The surface this nanobody covers is built from strands, a neighboring helix and nearby loops of its target, NADH-quinone oxidoreductase subunit F from Eubacteriales (possibly a single domain of it). All structures and binding outcomes here come from computation, not measurement.

Target sequence: MVINVCIGSACHLKGSYDIIKIFEKLIEENKLSEKLSVKASFCLGNCVGAVSVKFDDKVYSVQPDTANEFFESVVREKVC

Starting nanobody: QVKLQESGGGLVQPGGSLRLSCASSVPVYTIEAMGWYRQAPGKQRELVAGIEIDGRLTYADSVKGRFTISRDDAKNTVFLQMNSLTTEDTAVYYCNAWYEAHRLLNEYWGQGTQVTVSS

In silico complex, binder last:
């Protein structure tokens, strides 16, 4: 399965990078590297203080300080 | 380390055209996402156009129909063809790439190239 993180617009680049690194760390720590990967996708949408993340054909708004909760409650339930 | 080198900027009259090039130190067909951002004086850097490894294209609404991004694997280069330029297109244009190595995505930037649209 793939987690797509929006890398569009300058206002989201710092948040997108941090979120990608948090997800990469969580994937490694939970031994999910064979089931899960992180991809970067451009998004020219409205981003209101949060980063668009696509997973399992749904789009979520994620911040660096909520990325762990998102991973545990949404991502991990689908791959485990 | 991925190195990106922009070229093709310059001064052009309104209605004119320019073609920007971004040469990469790694094969461009291996780059997850690559594109162009621009920053005008006093403004935030904004995405102009992007191309993803699978060929998906993205354009800002302000440039749709006027700008075309393309990838040339043989030249190891990404291009931005800019037509019908206006003074609002005046900015420094930066090449950007997201490259995956060892299951880690990293972001890289070029030094930027100035585009000035003026009569």
């Amino acid at each position: 399965m793939v987690i797509n993180v929006c890398i569009g617009s300058a206002c989201h680049l710092k948040g997108s990078y941090d979120i990608i690194k948090i997800f990469e760390k969580l994937i490694e720590e939970n031994k999910l590297s064979e089931k899960l990967s992180v991809k970067a996708s451009f998004c020219l949408g409205n981003c209101v203080g949060a980063v668009s993340v696509k997973f399992d054909d749904k789009v979520y708004s994620v911040q660096p300080d909520t990325a762990n909760e998102f991973f545990e409650s949404v991502v991990r339930e689908k791959v485990c | 380390q991925v190195k990106l080198q922009e070229s093709g900027g310059g001064l052009v009259q309104p209605g004119g055209s320019l073609r920007l090039s971004c040469a990469s130190s790694v094969p461009v067909y291996t780059i997850e996402a690559m594109g162009w951002y621009r920053q005008a004086p006093g403004k935030q850097r904004e995405l102009v156009a992007g191309i993803e490894i699978d060929g998906r294209l993205t354009y800002a609404d302000s440039v749709k129909g006027r700008f075309t991004i393309s990838r040339d694997d043989a030249k190891n280069t990404v291009f931005l063809q800019m037509n019908s330029l206006t003074t609002e297109d005046t900015a420094v244009y930066y090449c950007n790439a997201w490259y995956e190595a060892h299951r880690l995505l990293n972001e890289y930037w070029g030094q930027g190239t100035q585009v000035t649209v003026s009569s």

Numbering runs sequentially along each chain, without an antibody scheme. The covered surface includes the target's strand residues I7 and K39 to F42, and its helix residues Y17, I20, K21 and E24. Each candidate makes substitutions in the binder's parent sequence, the best design up to that point.

## Candidate 1: G50->H

G50, in CDR2, only grazes the target's F42. The G50->H variant is predicted to perform far worse than the parent sequence, which we keep. No reliable binding geometry emerges. Glycine has no side chain, so it may leave room for F42 that histidine takes away.

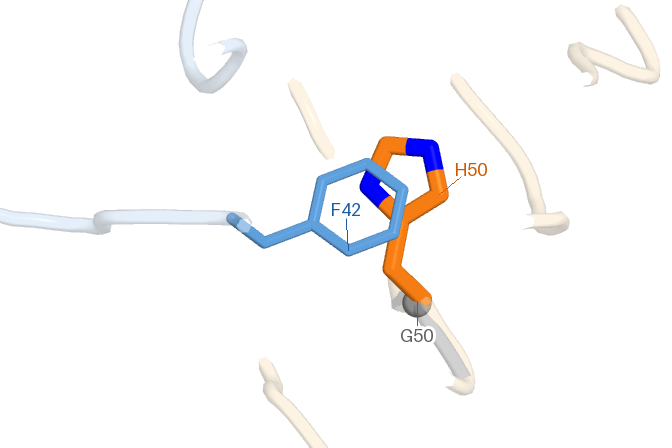
G50->H overlaid on the parent's pose near target F42, with the old side chain gray, the new one orange and target residues blue. Dashes in these pictures mark polar contacts in a single prediction; the description keeps to bonds found in a majority of the models.

## Candidate 2: L105->D

L105, in CDR3, rests against the target's I20, K39 and A40, while its backbone hydrogen bonds to K21 and E24. If we introduce L105->D, we see much looser predicted binding, so leucine stays. The variant cannot be placed with confidence. Aspartate probably puts a charge against nonpolar I20 and close to acidic E24.

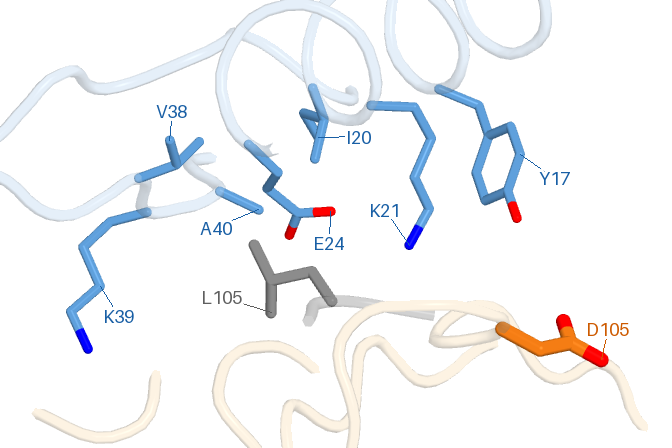
L105->D overlaid on the parent's pose, among target I20, K21, E24, K39 and A40.

## Candidate 3: A33->L/W98->F

A33 in CDR1 touches the target's F42, and W98 in CDR3 touches I7, Y17, I20 and A40. Together, the substitutions are likely beneficial for binding, and this becomes the parent sequence.

L33 reaches I7, A40, S41 and F42, while F98 keeps I7 and Y17. The binder's E32 loses its salt bridge to K39, but its E107 gains a backbone hydrogen bond to Y17. Leucine may fill space that the smaller ring vacates, though this pair cannot apportion the credit.

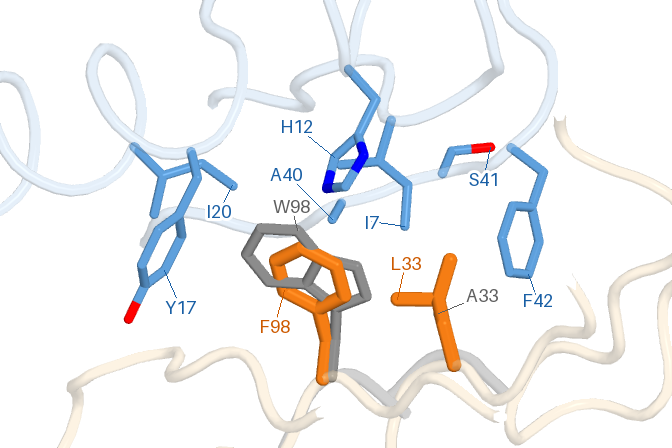
A33->L/W98->F with target I7, Y17, I20, A40, S41 and F42.

## Candidate 4: R103->N/L105->F

In CDR3, R103 hydrogen bonds to the backbone of target S33, and L105 lies on I20, K39 and A40. With R103->N/L105->F, the modelled binder holds the target about as firmly, and the parent sequence stands.

N103 merely brushes E24. F105 gives up A40 but retains I20, K39 and the backbone bonds. Position 105 thus seems to accept another hydrophobic residue, unless the two changes offset each other.

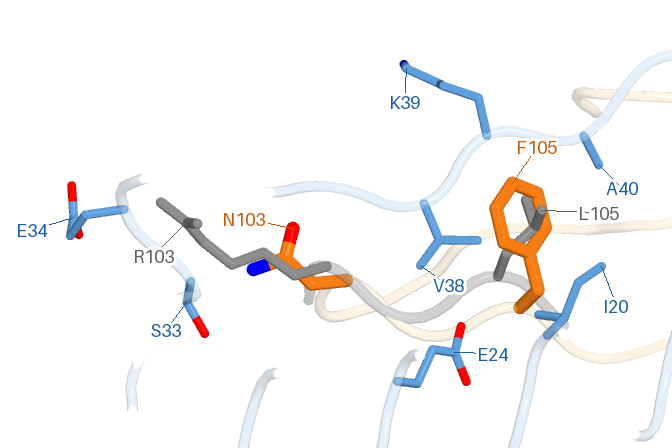
R103->N/L105->F with target I20, E24, S33, K39 and A40.

## Candidate 5: G50->E/F98->Y

Here G50->E/F98->Y is examined, where G50 skims the target's F42 and F98 meets I7 and Y17. Predicted binding is greatly diminished, and neither substitution is kept. There is no dependable model of the complex. Glutamate may crowd F42 as histidine might have, but the added hydroxyl at 98 could also contribute.

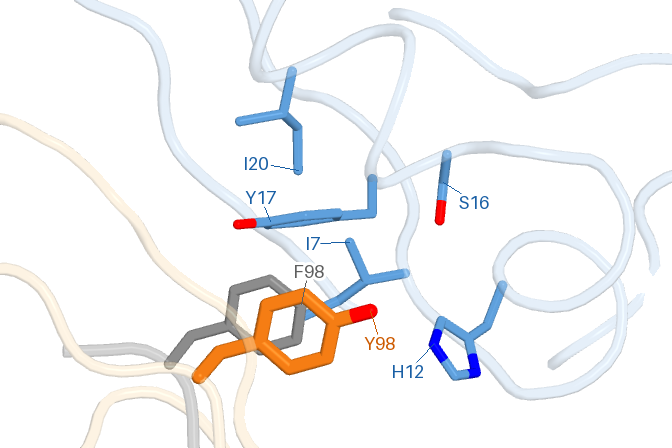
The F98->Y substitution, with target I7, H12, Y17 and I20.

## Candidate 6: L33->Y/F98->S

Binder L33 spans the target's I7, A40, S41 and F42, and F98 shares I7 while also touching Y17. This variant's predicted binding is far weaker than that of the parent sequence, which remains. Its placement is uncertain. Serine removes a hydrophobic ring and tyrosine adds bulk nearby, and either could disrupt the fit around I7.

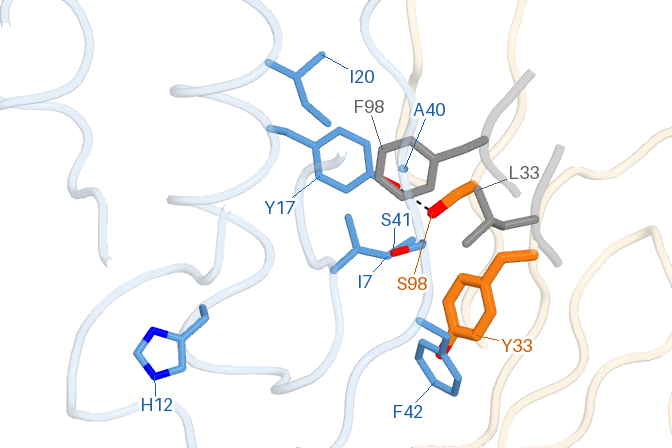
L33->Y/F98->S with target I7, Y17, A40, S41 and F42.

## Candidate 7: L33->F

Now L33, with its contacts to target I7 and A40 through F42, changes alone. The L33->F variant is predicted to perform far worse than the parent sequence and is dropped.

F33 touches I7 and F42 but misses A40 and S41, and the binder's E52 also leaves S41. Since both side chains are hydrophobic, shape is the likely cause: a rigid ring may not settle against the strand as leucine does.

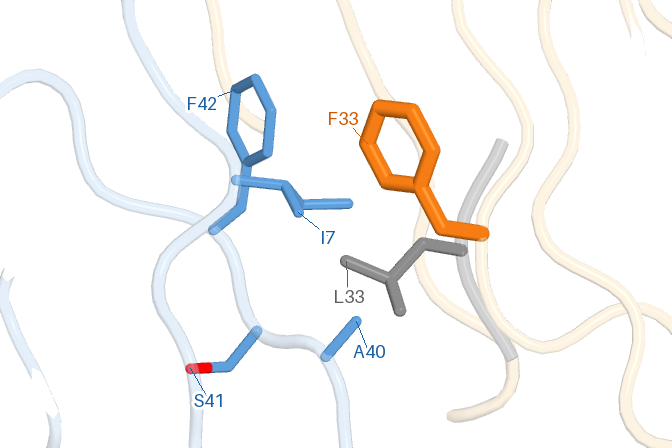
L33->F with target I7, A40, S41 and F42.

## Candidate 8: L33->Y/G50->S

Both original residues meet the target's F42, G50 only faintly and L33 along with I7, A40 and S41. If we introduce L33->Y/G50->S, the prediction is much looser binding, so the parent sequence is unchanged. No trustworthy arrangement is found. The phenylalanine result suggests that a ring at 33 could suffice to explain this, leaving serine's effect unknown.

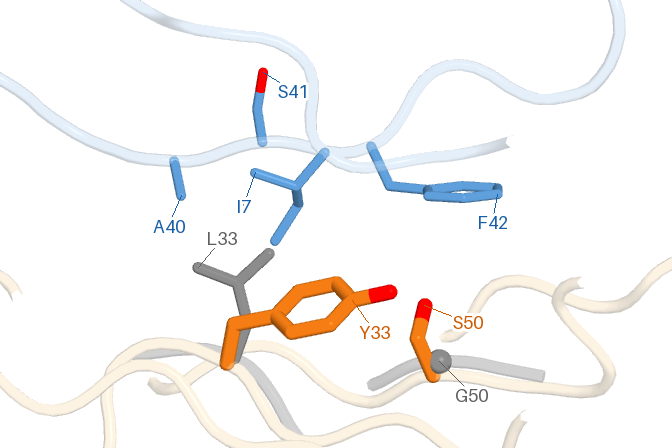
L33->Y/G50->S with target I7, A40, S41 and F42.

## Candidate 9: D54->H/L104->F

D54 in CDR2 has no lasting target contact, while L104 in CDR3 leans on the target's E24. The pair is likely beneficial for binding, and we carry both forward.

H54 also makes no lasting contact, whereas F104 extends along the helix over E24 and E28, plausibly covering their nonpolar stems. Elsewhere, binder Y37 and F98 reach L13 and R56 bonds to the F42 backbone, though Y37 loses its bond to the I7 backbone. F104 offers the more visible explanation, but neither substitution is tested alone.

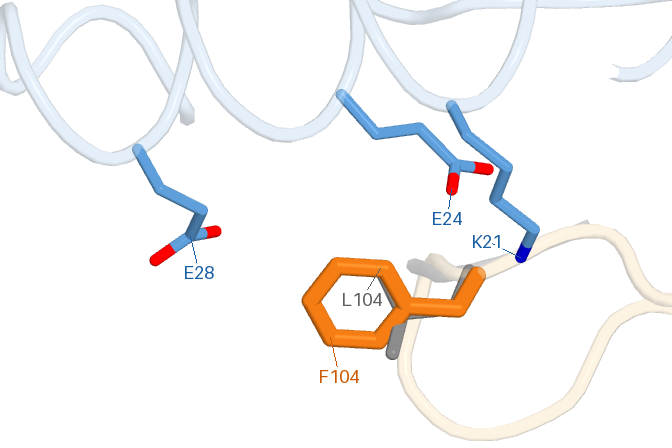
The L104->F substitution, with target K21, E24 and E28.

## Candidate 10: L33->F/F104->W

L33 sits on the target's I7 and A40 through F42, and F104 on E24 and E28. With L33->F/F104->W, the binder is expected to hold the target far less firmly, and we retain the parent sequence. The complex has no convincing model. L33->F was already damaging alone, so we learn little about tryptophan at 104.

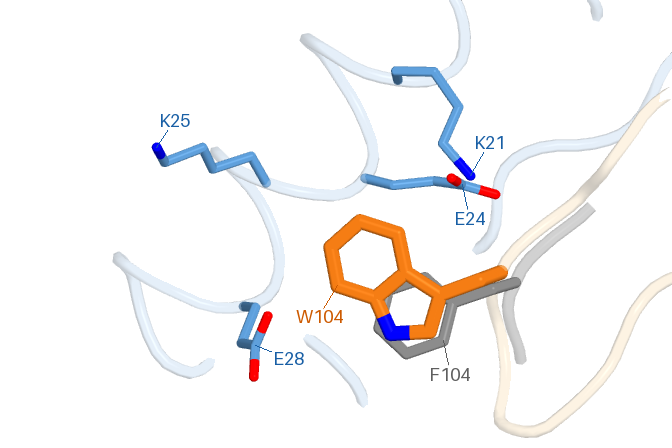
The F104->W substitution, with target K21, E24, K25 and E28.

## Candidate 11: L33->A

Here L33->A is examined, restoring the starting residue where leucine bridges target I7, A40, S41 and F42. Predicted binding is diminished, so leucine stays.

A33 reaches only F42. The salt bridge from binder E32 to K39 returns, but Y37 and F98 lose the target's L13. This isolates a benefit of leucine, probably from filling space that alanine leaves empty.

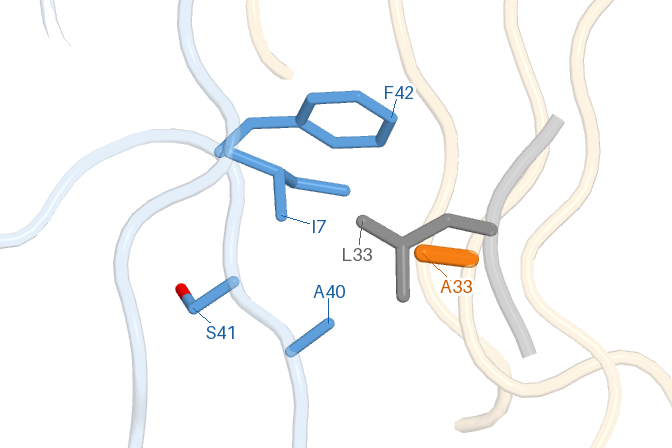
L33->A with target I7, A40, S41 and F42.

## Candidate 12: E100->Q

E100, in CDR3, forms a salt bridge with the target's K39. The variant's computed binding is on par with that of the parent sequence, which keeps glutamate. Q100 hydrogen bonds to the same lysine, suggesting that a neutral polar partner serves about as well as a charged one.

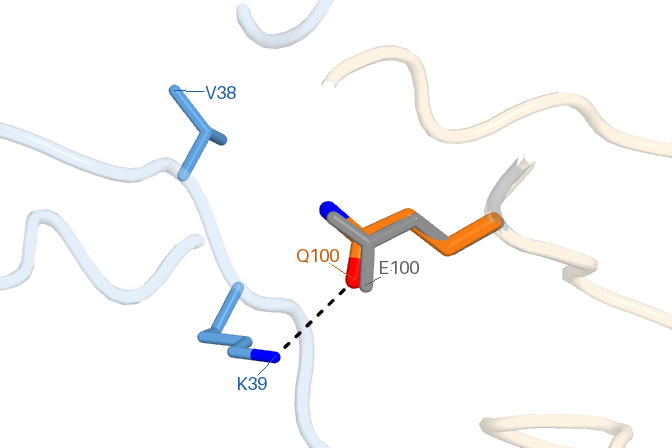
E100->Q with target V38 and K39.

## Candidate 13: E107->L

E107, in CDR3, lies against the target's Y17 and hydrogen bonds to it through the backbone. The E107->L variant is predicted to perform better and becomes the parent sequence.

L107 preserves both interactions and adds L13. In the framework, binder Y37 gains contact with G8 and S9, and L47 a backbone bond to S9. A nonpolar side chain probably suits the L13 and Y17 patch better than a carboxylate, which is costly to shield from water.

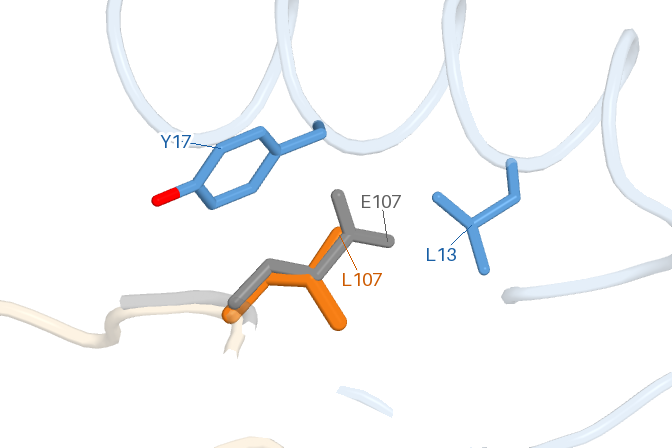
E107->L with target L13 and Y17.

## Candidate 14: L107->T

L107 covers the target's L13 and Y17, with a backbone bond to the latter. If we introduce L107->T, we expect looser binding, and leucine is retained.

T107 still touches Y17 but loses L13 and the backbone bond. A new hydrogen bond from binder N106 to Y17 apparently does not compensate. Threonine seems too short and polar to cover this patch.

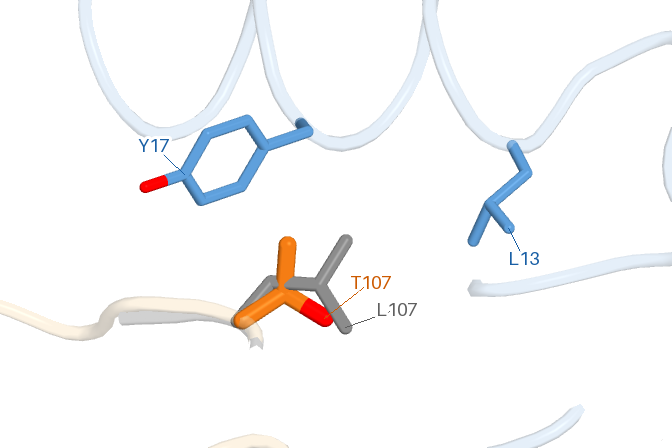
L107->T with target L13 and Y17.

## Candidate 15: N106->D

N106, in CDR3, hydrogen bonds to the target's K21. N106->D is likely neutral for binding, and asparagine stays. D106 forms a salt bridge with K21, but as at position 100, charge brings no clear advantage. The cost of stripping water from the ions may cancel their attraction.

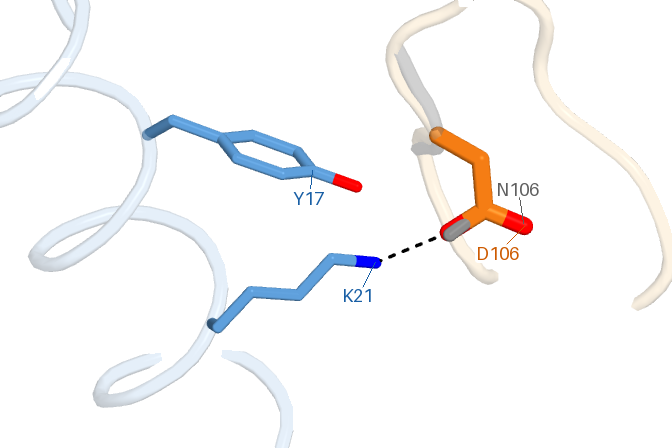
N106->D with target Y17 and K21.

## Candidate 16: L33->I

L33 contacts the target's I7, A40, S41 and F42. With its isomer isoleucine, the modelled binder holds the target less firmly, so the parent sequence stands.

I33 keeps A40 through F42 but misses I7, and the binder's Y37 and R45 lose hydrogen bonds to the backbone of G8 and A10. Branching closer to the backbone probably changes the side chain's reach. Of the residues modelled at 33, only leucine spans both I7 and the A40 to F42 stretch.

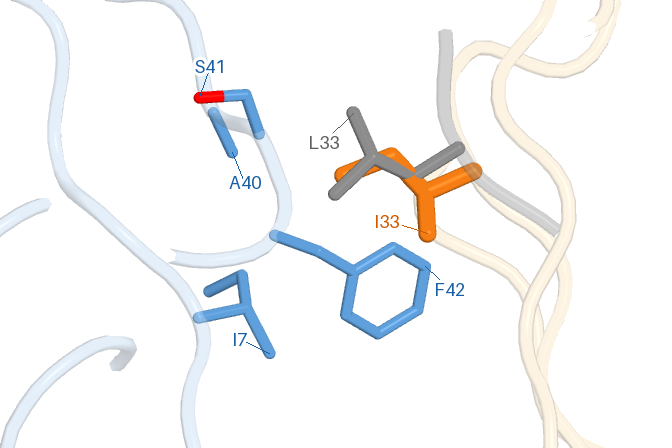
L33->I with target I7, A40, S41 and F42.

## What the target asks of a binder

The best design is candidate 13, carrying A33->L/D54->H/W98->F/L104->F/E107->L. It is predicted to bind far better than the starting nanobody, with a confidently modelled interface.

Final sequence: QVKLQESGGGLVQPGGSLRLSCASSVPVYTIELMGWYRQAPGKQRELVAGIEIHGRLTYADSVKGRFTISRDDAKNTVFLQMNSLTTEDTAVYYCNAFYEAHRFLNLYWGQGTQVTVSS

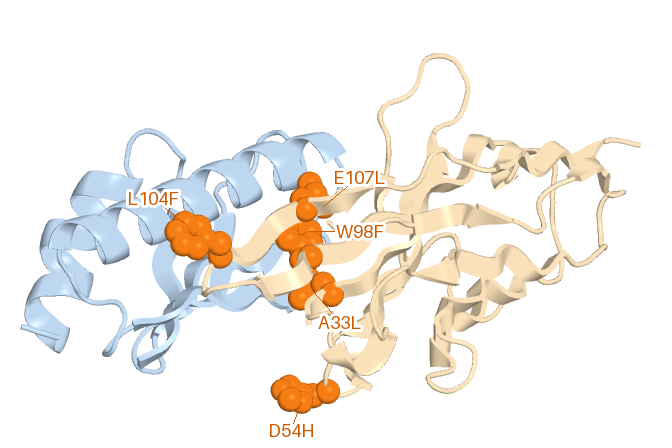
The final complex, with the target pale blue, the binder pale orange and side chains that differ from the start as orange spheres.

The predictions favor closely fitted hydrophobic side chains. Binder position 33 does best with leucine, spanning the target's I7 and A40 to F42, and position 107 with leucine over L13 and Y17. Position 105 needs a nonpolar residue against I20. Phenylalanines at 98, on I7, L13 and Y17, and at 104, on E24 and E28, fit well, although each arrives with another substitution.

Around these, the binder's Y37, R45, L47, E52 and R56 make hydrogen bonds with the target's G8 to A10 and F42. Positions 100 and 106 offer polar partners to K39 and K21, and either an amide or an acid serves.

The predictions discourage aromatic rings, alanine or isoleucine at 33, aspartate at 105, and glutamate or threonine at 107. Glycine is the safest choice at 50, since every candidate that replaces it fares far worse, though only histidine is tested alone.